The target was the ribosome maturation factor RimM from Methylobacillus flagellatus.

Target sequence: MQIVSELVIMGRIVAPYGVYGWVKVQPATEYVDSLFDYGRWMLGRGDPKQPEQWQSCEVEKAKVHNDLLLVKLQGIDDRDQAFSCKGMYVAVYRDELPEPEEGEYYWSDLIGLQVRNQQEVDFGQVVDVFATGANDVLVVKGDRERLVPFIGQVVLEVDTDGKTMLVDWDPEF

Starting binder sequence: SYMMIFLFMMRHIERALGVTRGEREQIERDYRARLRELREAGLSRAAIELGLIYFMLDAFRALQQR

The predicted pose of the binder on its target:
């Protein structure tokens, strides 16, 4: 029996850059510098829990540009090839990552967390994270969907081991 | 882009509450006005985005109470 390590999404290819195959990658966390430590990324559009559906790709060069990464991937050499990668996620295996610092979280660690407010009202589970550029919004699904800003004034505790999240949030939103 | 925030959150509002064309158009006009205010205030991108997110959350709450 073989245990397959879970993939952790680290970013998303959002656009080609230039005409020689570079891509713009939006980081999923503030771990943008740590992506430079990996010479090989997994690319895919599928479930990170099924890594066989993802493709291993070597990183030739990467650099920070504003709040994005500019990345040259092996085998992606022109703008058409780079455009075909648009929308793909970039991931690494979980065991290749350091533990996140206080207040930092991988998106995959947030998916599935049970969300309650300080009055113990159950909002359901985090089912998605919408990145707005400089912020994240959690999609929380219970009796209905709620949009919850992922900021320190709202998200008070995150317990990835216990799979819970405590928020200061009005149930009527 | 800042309009992607509008599109994402407006879609949520439409699914949850039902929204007339006039209501959507008014919210969009007010959203663009709010965006201009936040940009003119010289706020960071993160602060502008939060202001727009809360604008849309307030719009959702106002529609719930109509």
């Amino acid at each position: 029996m073989q245990i397959v390590s879970e993939l952790v999404i680290m970013g998303r290819i959002v656009a080609p850059y230039g005409v020689y195959g570079w891509v713009k990658v939006q980081p999923a966390t503030e771990y943008v510098d740590s992506l430079f430590d990996y010479g090989r990324w997994m690319l895919g559009r599928g479930d990170p829990k099924q890594p066989e559906q993802w493709q291993s790709c070597e990183v030739e060069k990467a650099k920070v540009h504003n709040d994005l990464l500019l990345v040259k991937l092996q085998g992606i050499d022109d703008r058409d090839q780079a455009f075909s990668c648009k929308g793909m996620y970039v991931a690494v295996y979980r065991d290749e990552l350091p533990e996140p610092e206080e207040g930092e979280y991988y998106w995959s660690d947030l998916i599935g967390l049970q969300v309650r407010n300080q009055q113990e009202v159950d909002f359901g589970q985090v089912v998605d994270v919408f990145a707005t550029g400089a912020n994240d919004v959690l999609v929380v699904k219970g009796d209905r969907e709620r949009l919850v800003p992922f900021i320190g004034q709202v998200v008070l505790e995150v317990d990835t081991d216990g799979k819970t999240m405590l928020v200061d949030w009005d149930p009527e939103f | 882009s800042y309009m992607m925030i509008f599109l994402f959150m407006m879609r949520h509002i439409e699914r949850a509450l039902g929204v007339t064309r006039g209501e959507r158009e008014q919210i969009e006009r007010d959203y663009r006005a709010r965006l201009r205010e936040l940009r003119e205030a010289g706020l960071s991108r993160a602060a502008i985005e939060l202001g727009l997110i809360y604008f849309m959350l307030d719009a959702f709450r106002a529609l719930q109470q109509r």

All structures and mutational effects were predicted by computation, and none was measured experimentally.

The first round introduced Arg61Gln into helix 3 of the binder, where the arginine formed salt bridges with target Asp170 and Glu172 and rested against Phe173. The variant underperformed the starting design in silico. Gln61 kept only the Phe173 contact, which suggested that a positive charge was useful beside this acidic stretch.

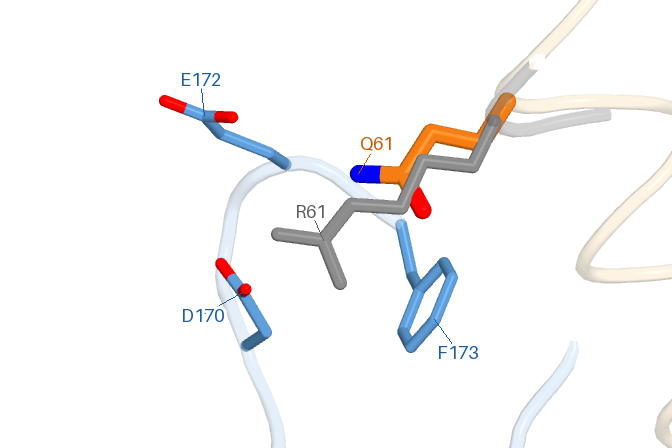
Arg61Gln beside target Asp170, Glu172 and Phe173, with the old side chain in gray, the new one in orange and target residues in blue. The close-ups each come from a single predicted structure, whose polar contacts are dashed; a bond that most other predictions lack is treated as absent in the text.

Round 2 combined Glu49Ser and Phe60Val in helix 3. Glu49 lay along the target's Thr132–Asn135 loop, hydrogen bonding to Thr132, Asn135 and the loop backbone, while Phe60 touched target Phe173. Predicted affinity fell sharply, and the binder could not be placed reliably. Both shorter side chains may have lost their reach, but their effects were not separable.

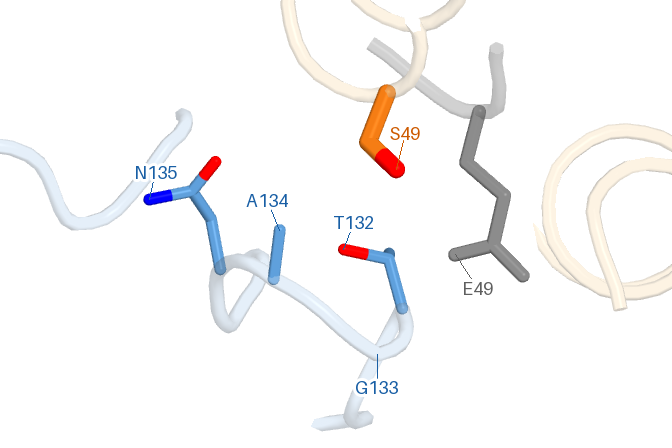
Glu49Ser with target Thr132, Gly133, Ala134 and Asn135.

Round 3 paired His12Met with Arg61Ile. His12, in helix 1, lay against the target strand residues Glu145 and Leu147, and Arg61 supplied the salt bridges. The pair was predicted to be strongly deleterious, with no dependable binding geometry. Loss of the charge probably contributed, as in round 1, though the share of His12Met was unknown.

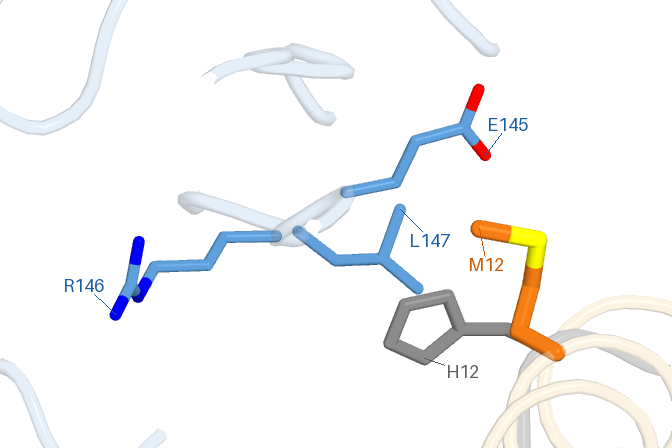
His12Met with target Glu145, Arg146 and Leu147.

In round 4, Met9Phe altered a helix 1 contact with target Leu147, and Leu57Thr altered a helix 3 contact with target Pro149, Trp169 and Phe173. The result was a much poorer predicted binder whose placement was uncertain. A small, polar threonine plausibly suited that hydrophobic patch badly, but crowding by phenylalanine was also possible.

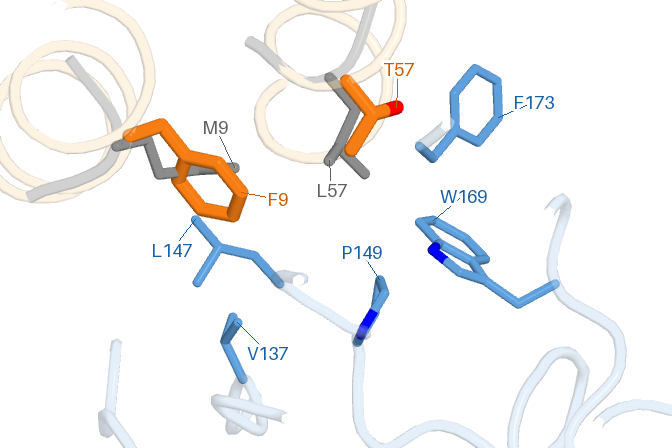
Leu57Thr and Met9Phe with target Val137, Leu147, Pro149, Trp169 and Phe173.

Round 5 tested Leu57Ile alone, facing the same hydrophobic patch. Predicted affinity fell, and the new contacts could not be assigned. Because the mutation preserved size and hydrophobicity, side-chain shape appeared to matter in this background.

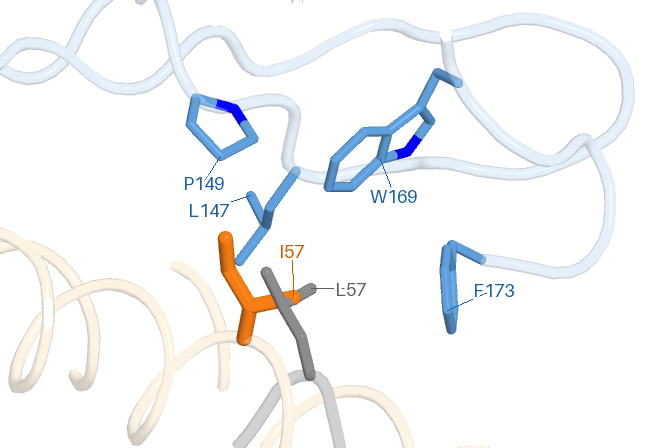
Leu57Ile with target Leu147, Pro149, Trp169 and Phe173.

Round 6 brought together Glu49Trp and Leu50Phe, replacing the loop-binding glutamate and a neighbor that touched target Asn135 and Ile151. The variant underperformed by a wide margin in silico and yielded no trustworthy complex. Loss of the carboxylate, added aromatic bulk or both could have been responsible.

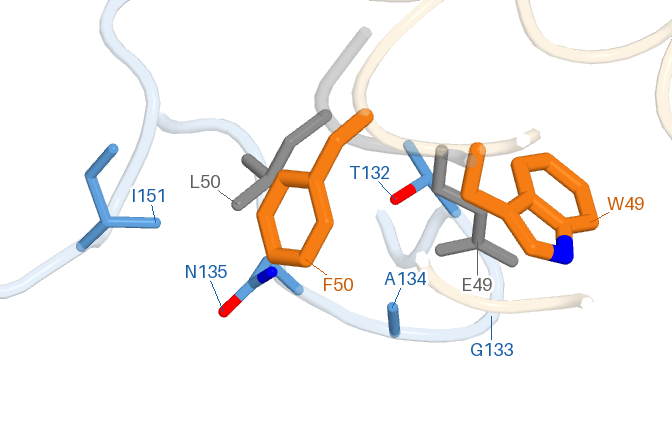
Glu49Trp and Leu50Phe with the target's Thr132–Asn135 loop and Ile151.

Round 7 made Phe8Met in helix 1, where the ring sat against target Phe130 and Leu147. The mutation was predicted to be deleterious. Met8 retained Phe130 but lost Leu147, apparently giving up hydrophobic contact with nothing in return.

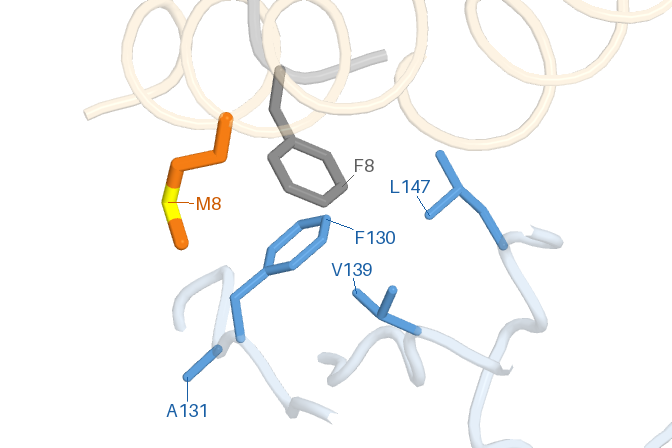
Phe8Met with target Phe130, Ala131, Val139 and Leu147.

In round 8, Glu49Met alone replaced the glutamate that hydrogen bonded to the target's Thr132–Asn135 loop. Predicted affinity dropped steeply, and no reliable arrangement emerged. Methionine has a similar length but no carboxylate, which pointed to the hydrogen bonds as an anchor of the starting design.

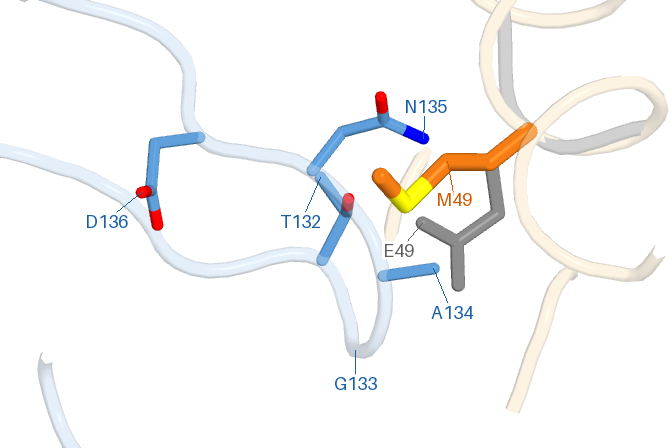
Glu49Met, with the variant laid onto the earlier design's pose, beside target Thr132 through Asp136.

Round 9 put a polar amide at the same loop-facing position through Glu49Asn. This was a far poorer predicted binder, again without a well-defined position on the target. Polarity alone seemed insufficient, and the loop probably required glutamate's charge, perhaps together with its reach.

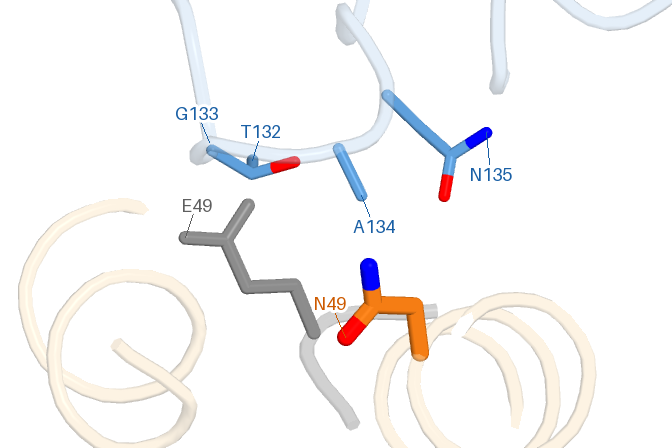
Glu49Asn with target Thr132, Gly133, Ala134 and Asn135.

Round 10 joined Met4Gln, at a helix 1 residue that only grazed target Phe130, to Glu49Trp at the loop contact. The combination was predicted to be highly deleterious and left the complex unresolved. The single mutations of Glu49 made its loss the likelier cause, without excluding an effect of Met4Gln.

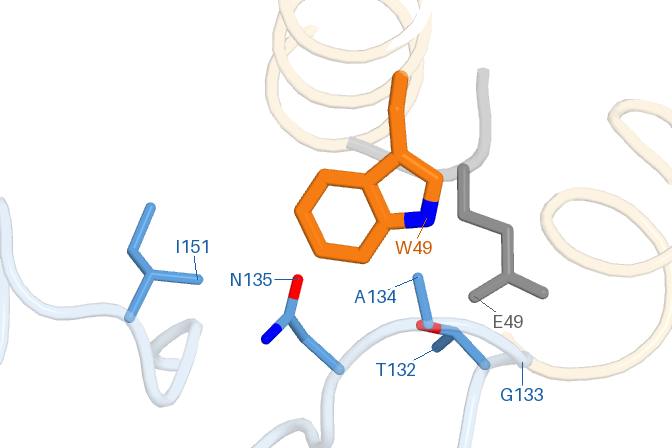
Glu49Trp with the target's Thr132–Asn135 loop and Ile151.

Round 11 applied Tyr54Ile and Phe60Asp to helix 3. Tyr54 had contacted target Ile151 and Trp169, and Phe60 had met target Phe173. Predicted affinity fell, leaving the starting design as the running best. The model was too uncertain to show new contacts, but reduced aromatic packing or a charge beside a nonpolar surface could have explained the decline.

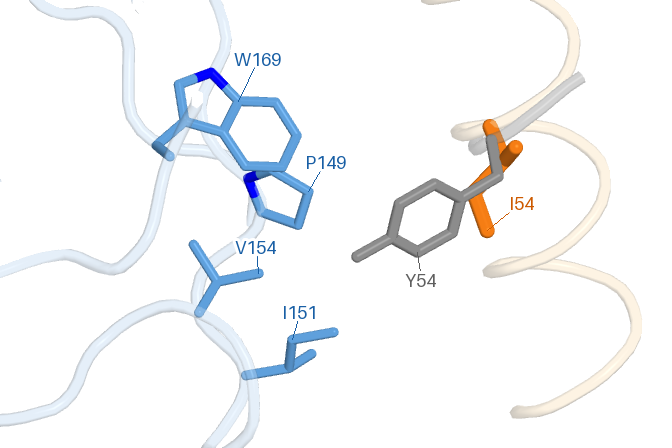
Tyr54Ile with target Pro149, Ile151, Val154 and Trp169.

In round 12, Phe8Asn replaced the ring that lay against target Phe130 and Leu147. Predicted affinity rose sharply, and the variant became the running best. The binder shifted, bringing Asn8 against target Thr132. Binder Ile5 gained a backbone-to-backbone hydrogen bond with Thr132 and a contact with Ala134, while binder Met4 reached target Gly133. In exchange, binder Met9 left target Leu147, binder His12 ceased packing against target Glu145, and binder Ala46 lost its backbone hydrogen bond to target Asn135. Since methionine had underperformed here, removing the ring was not enough. The shorter, polar asparagine may have let helix 1 settle against the loop.

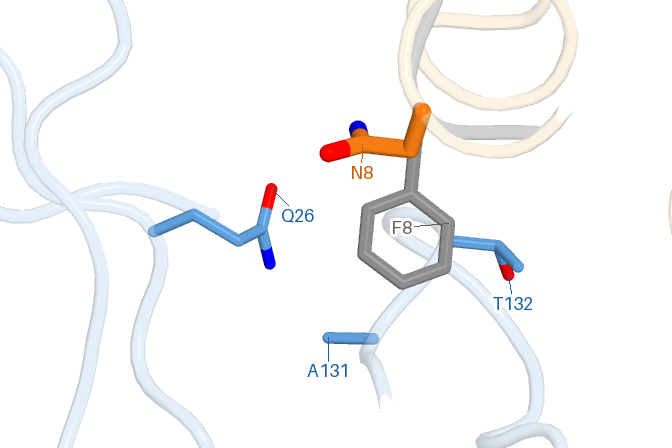
Phe8Asn, with the old binder laid onto the new pose, beside target Gln26, Ala131 and Thr132.

Round 13 added Arg39Gln and Leu57Ile to this design. Arg39, in helix 2, had no persistent target contact, whereas Leu57 now touched target Leu147, Pro149, Trp169 and Phe173. The variant outperformed the running best in silico, and both mutations were carried forward. Ile57 kept the same partners, binder Met9 gained target Phe130, and binder Tyr54 lost target Phe173. The shifted interface may have accommodated isoleucine better than in round 5, but neither mutation could be credited individually.

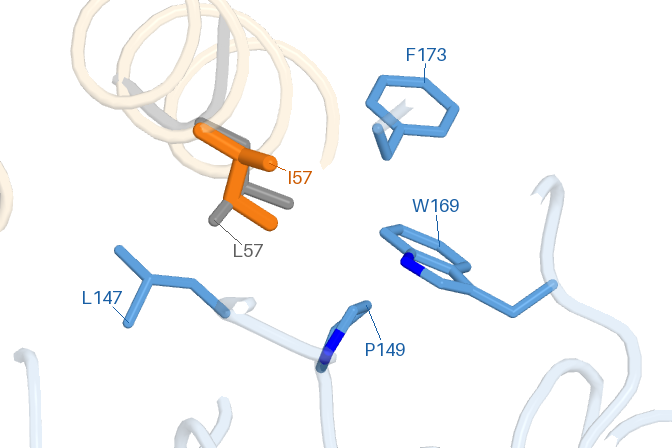
Leu57Ile among target Leu147, Pro149, Trp169 and Phe173.

Round 14 combined Asn8Pro, at the contact with target Thr132, and Ile53Glu, at a helix 3 contact with target Asn135. The result was a poorer predicted binder. Pro8 still touched Thr132, and Glu53 hydrogen bonded to Thr132 and Asn135. Binder Met4 gained a backbone hydrogen bond with target Gly133, but binder Ile5 lost both its bond and its packing with Thr132. Proline may have strained helix 1, or glutamate may have been costly to bury.

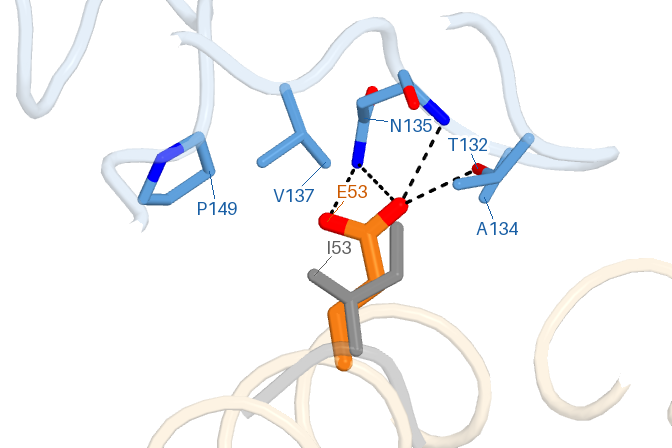
Ile53Glu with target Thr132, Ala134, Asn135, Val137 and Pro149.

Round 15 examined Met4Arg, where the methionine only brushed target Thr132 and Gly133. The mutation was predicted to be neutral and was not kept. Arg4 leaned on Gly133, and binder Asn8 gained a hydrogen bond to the Thr132 backbone, but these additions seemed to bring little net benefit.

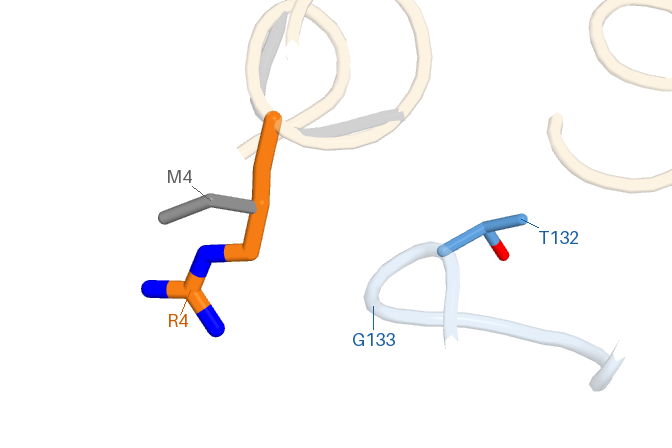
Met4Arg with target Thr132 and Gly133.

In round 16, Ile53Asn alone changed the residue resting on target Asn135. The variant underperformed the running best in silico. Asn53 hydrogen bonded to Asn135 and touched target Pro149. Binder Met3 and Met4 met target Ala28, with Met4 also reaching target Met10, while binder Ile5 and Met9 lost their hold on target Thr132. As in round 14, a polar residue at position 53 accompanied loss of the Ile5 backbone bond, suggesting that isoleucine helped to keep helix 1 seated.

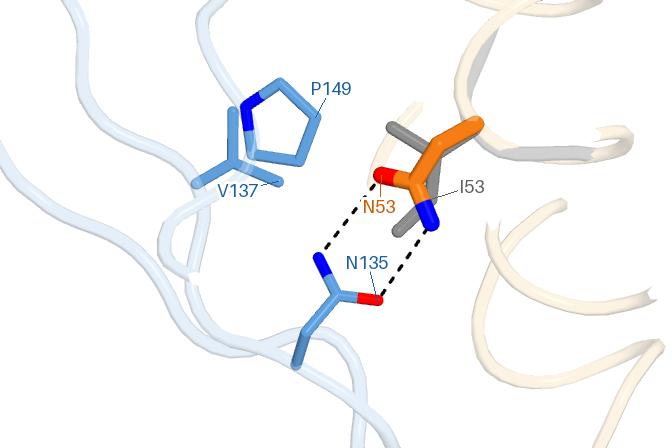
Ile53Asn, with the old binder laid onto the new pose, beside target Asn135, Val137 and Pro149.

Round 17 introduced Glu49Val, at a residue that by now only rested against target Ala134. Predicted affinity fell. Val49 made marginal contact with Ala134 and Asn135, although binder Asn8 gained a hydrogen bond to the target Thr132 backbone. Even without its original hydrogen bonds, glutamate seemed to fit this loop better than a short, branched, nonpolar residue.

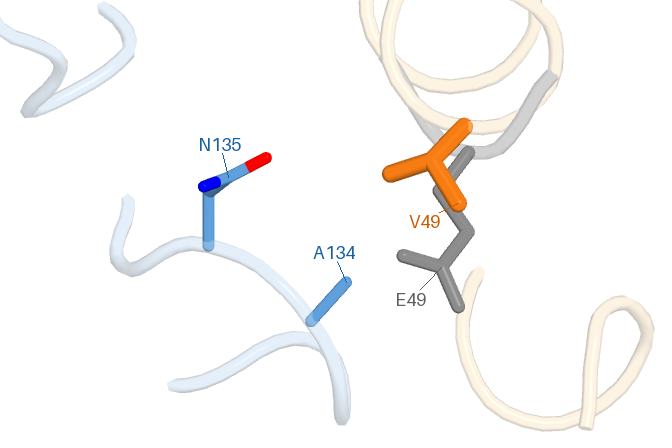
Glu49Val with target Ala134 and Asn135.

Round 18 placed Leu43Ala in a binder loop, where the leucine had no lasting contact with the target. Predicted affinity was essentially unchanged, and the running best was retained. Alanine likewise made no stable contact, consistent with a position outside the interface.

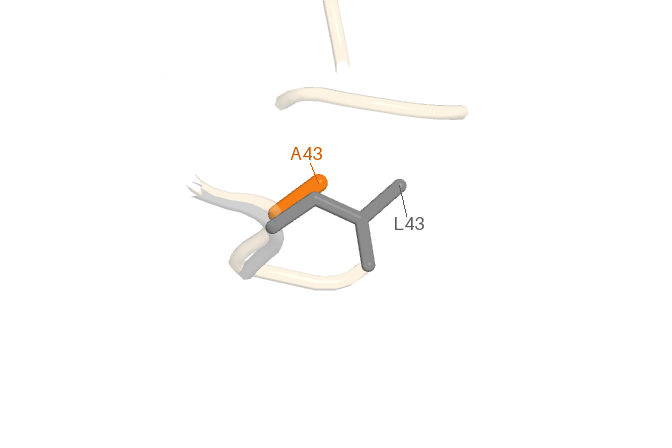
Leu43Ala, with no target residue near enough to be drawn.

Round 19 tested His12Tyr. The histidine lay against target Phe130, Val139 and Leu147 and hydrogen bonded to Glu145. The mutation was predicted to be neutral and was not adopted. Tyr12 reproduced these interactions, suggesting that either polar aromatic ring could serve.

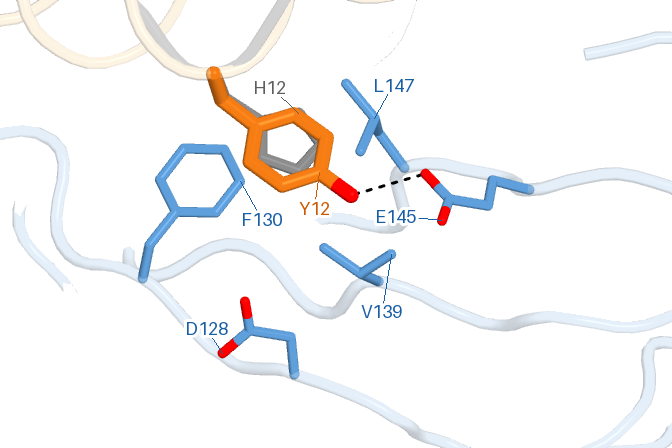
His12Tyr, with the old binder laid onto the new pose, beside target Asp128, Phe130, Val139, Glu145 and Leu147.

The best design overall was that of round 13. It carried Phe8Asn, Arg39Gln and Leu57Ile and was a far better predicted binder than the start, with a confidently modelled interface.

Final binder sequence: SYMMIFLNMMRHIERALGVTRGEREQIERDYRARLRELQEAGLSRAAIELGLIYFMIDAFRALQQR

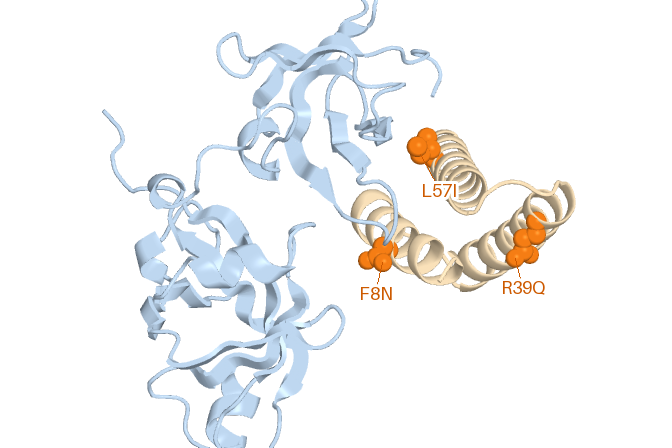
The final complex, with the target in pale blue, the binder in pale orange and side chains that differ from the start as orange spheres.

Taken together, the predictions favored a binder that held the target's Thr132–Asn135 loop while covering the adjacent hydrophobic surface. On helix 1, this meant a backbone hydrogen bond from Ile5 to target Thr132, a compact asparagine at position 8 in preference to phenylalanine or methionine, and histidine or tyrosine at position 12 to span target Phe130, Val139, Leu147 and Glu145. On helix 3, glutamate was preferred at position 49 and nonpolar isoleucine at position 53. Binder Leu50, Tyr54, Ile57 and Phe60 covered target Leu147, Pro149, Ile151, Trp169 and Phe173, although most were varied only in pairs, and isoleucine at position 57 was favored only alongside Phe8Asn and Arg39Gln. Arginine at position 61 outperformed glutamine in the starting arrangement, but in the final one it bonded to the target Glu172 backbone and sat near the like charge of target Arg144, so that preference might not carry over.

The predictions argued against replacing Glu49, introducing polar residues at position 53 even when they added hydrogen bonds, and combinations that put small or charged residues on the hydrophobic face of helix 3. The single mutations tried at binder positions 4 and 43 made little predicted difference.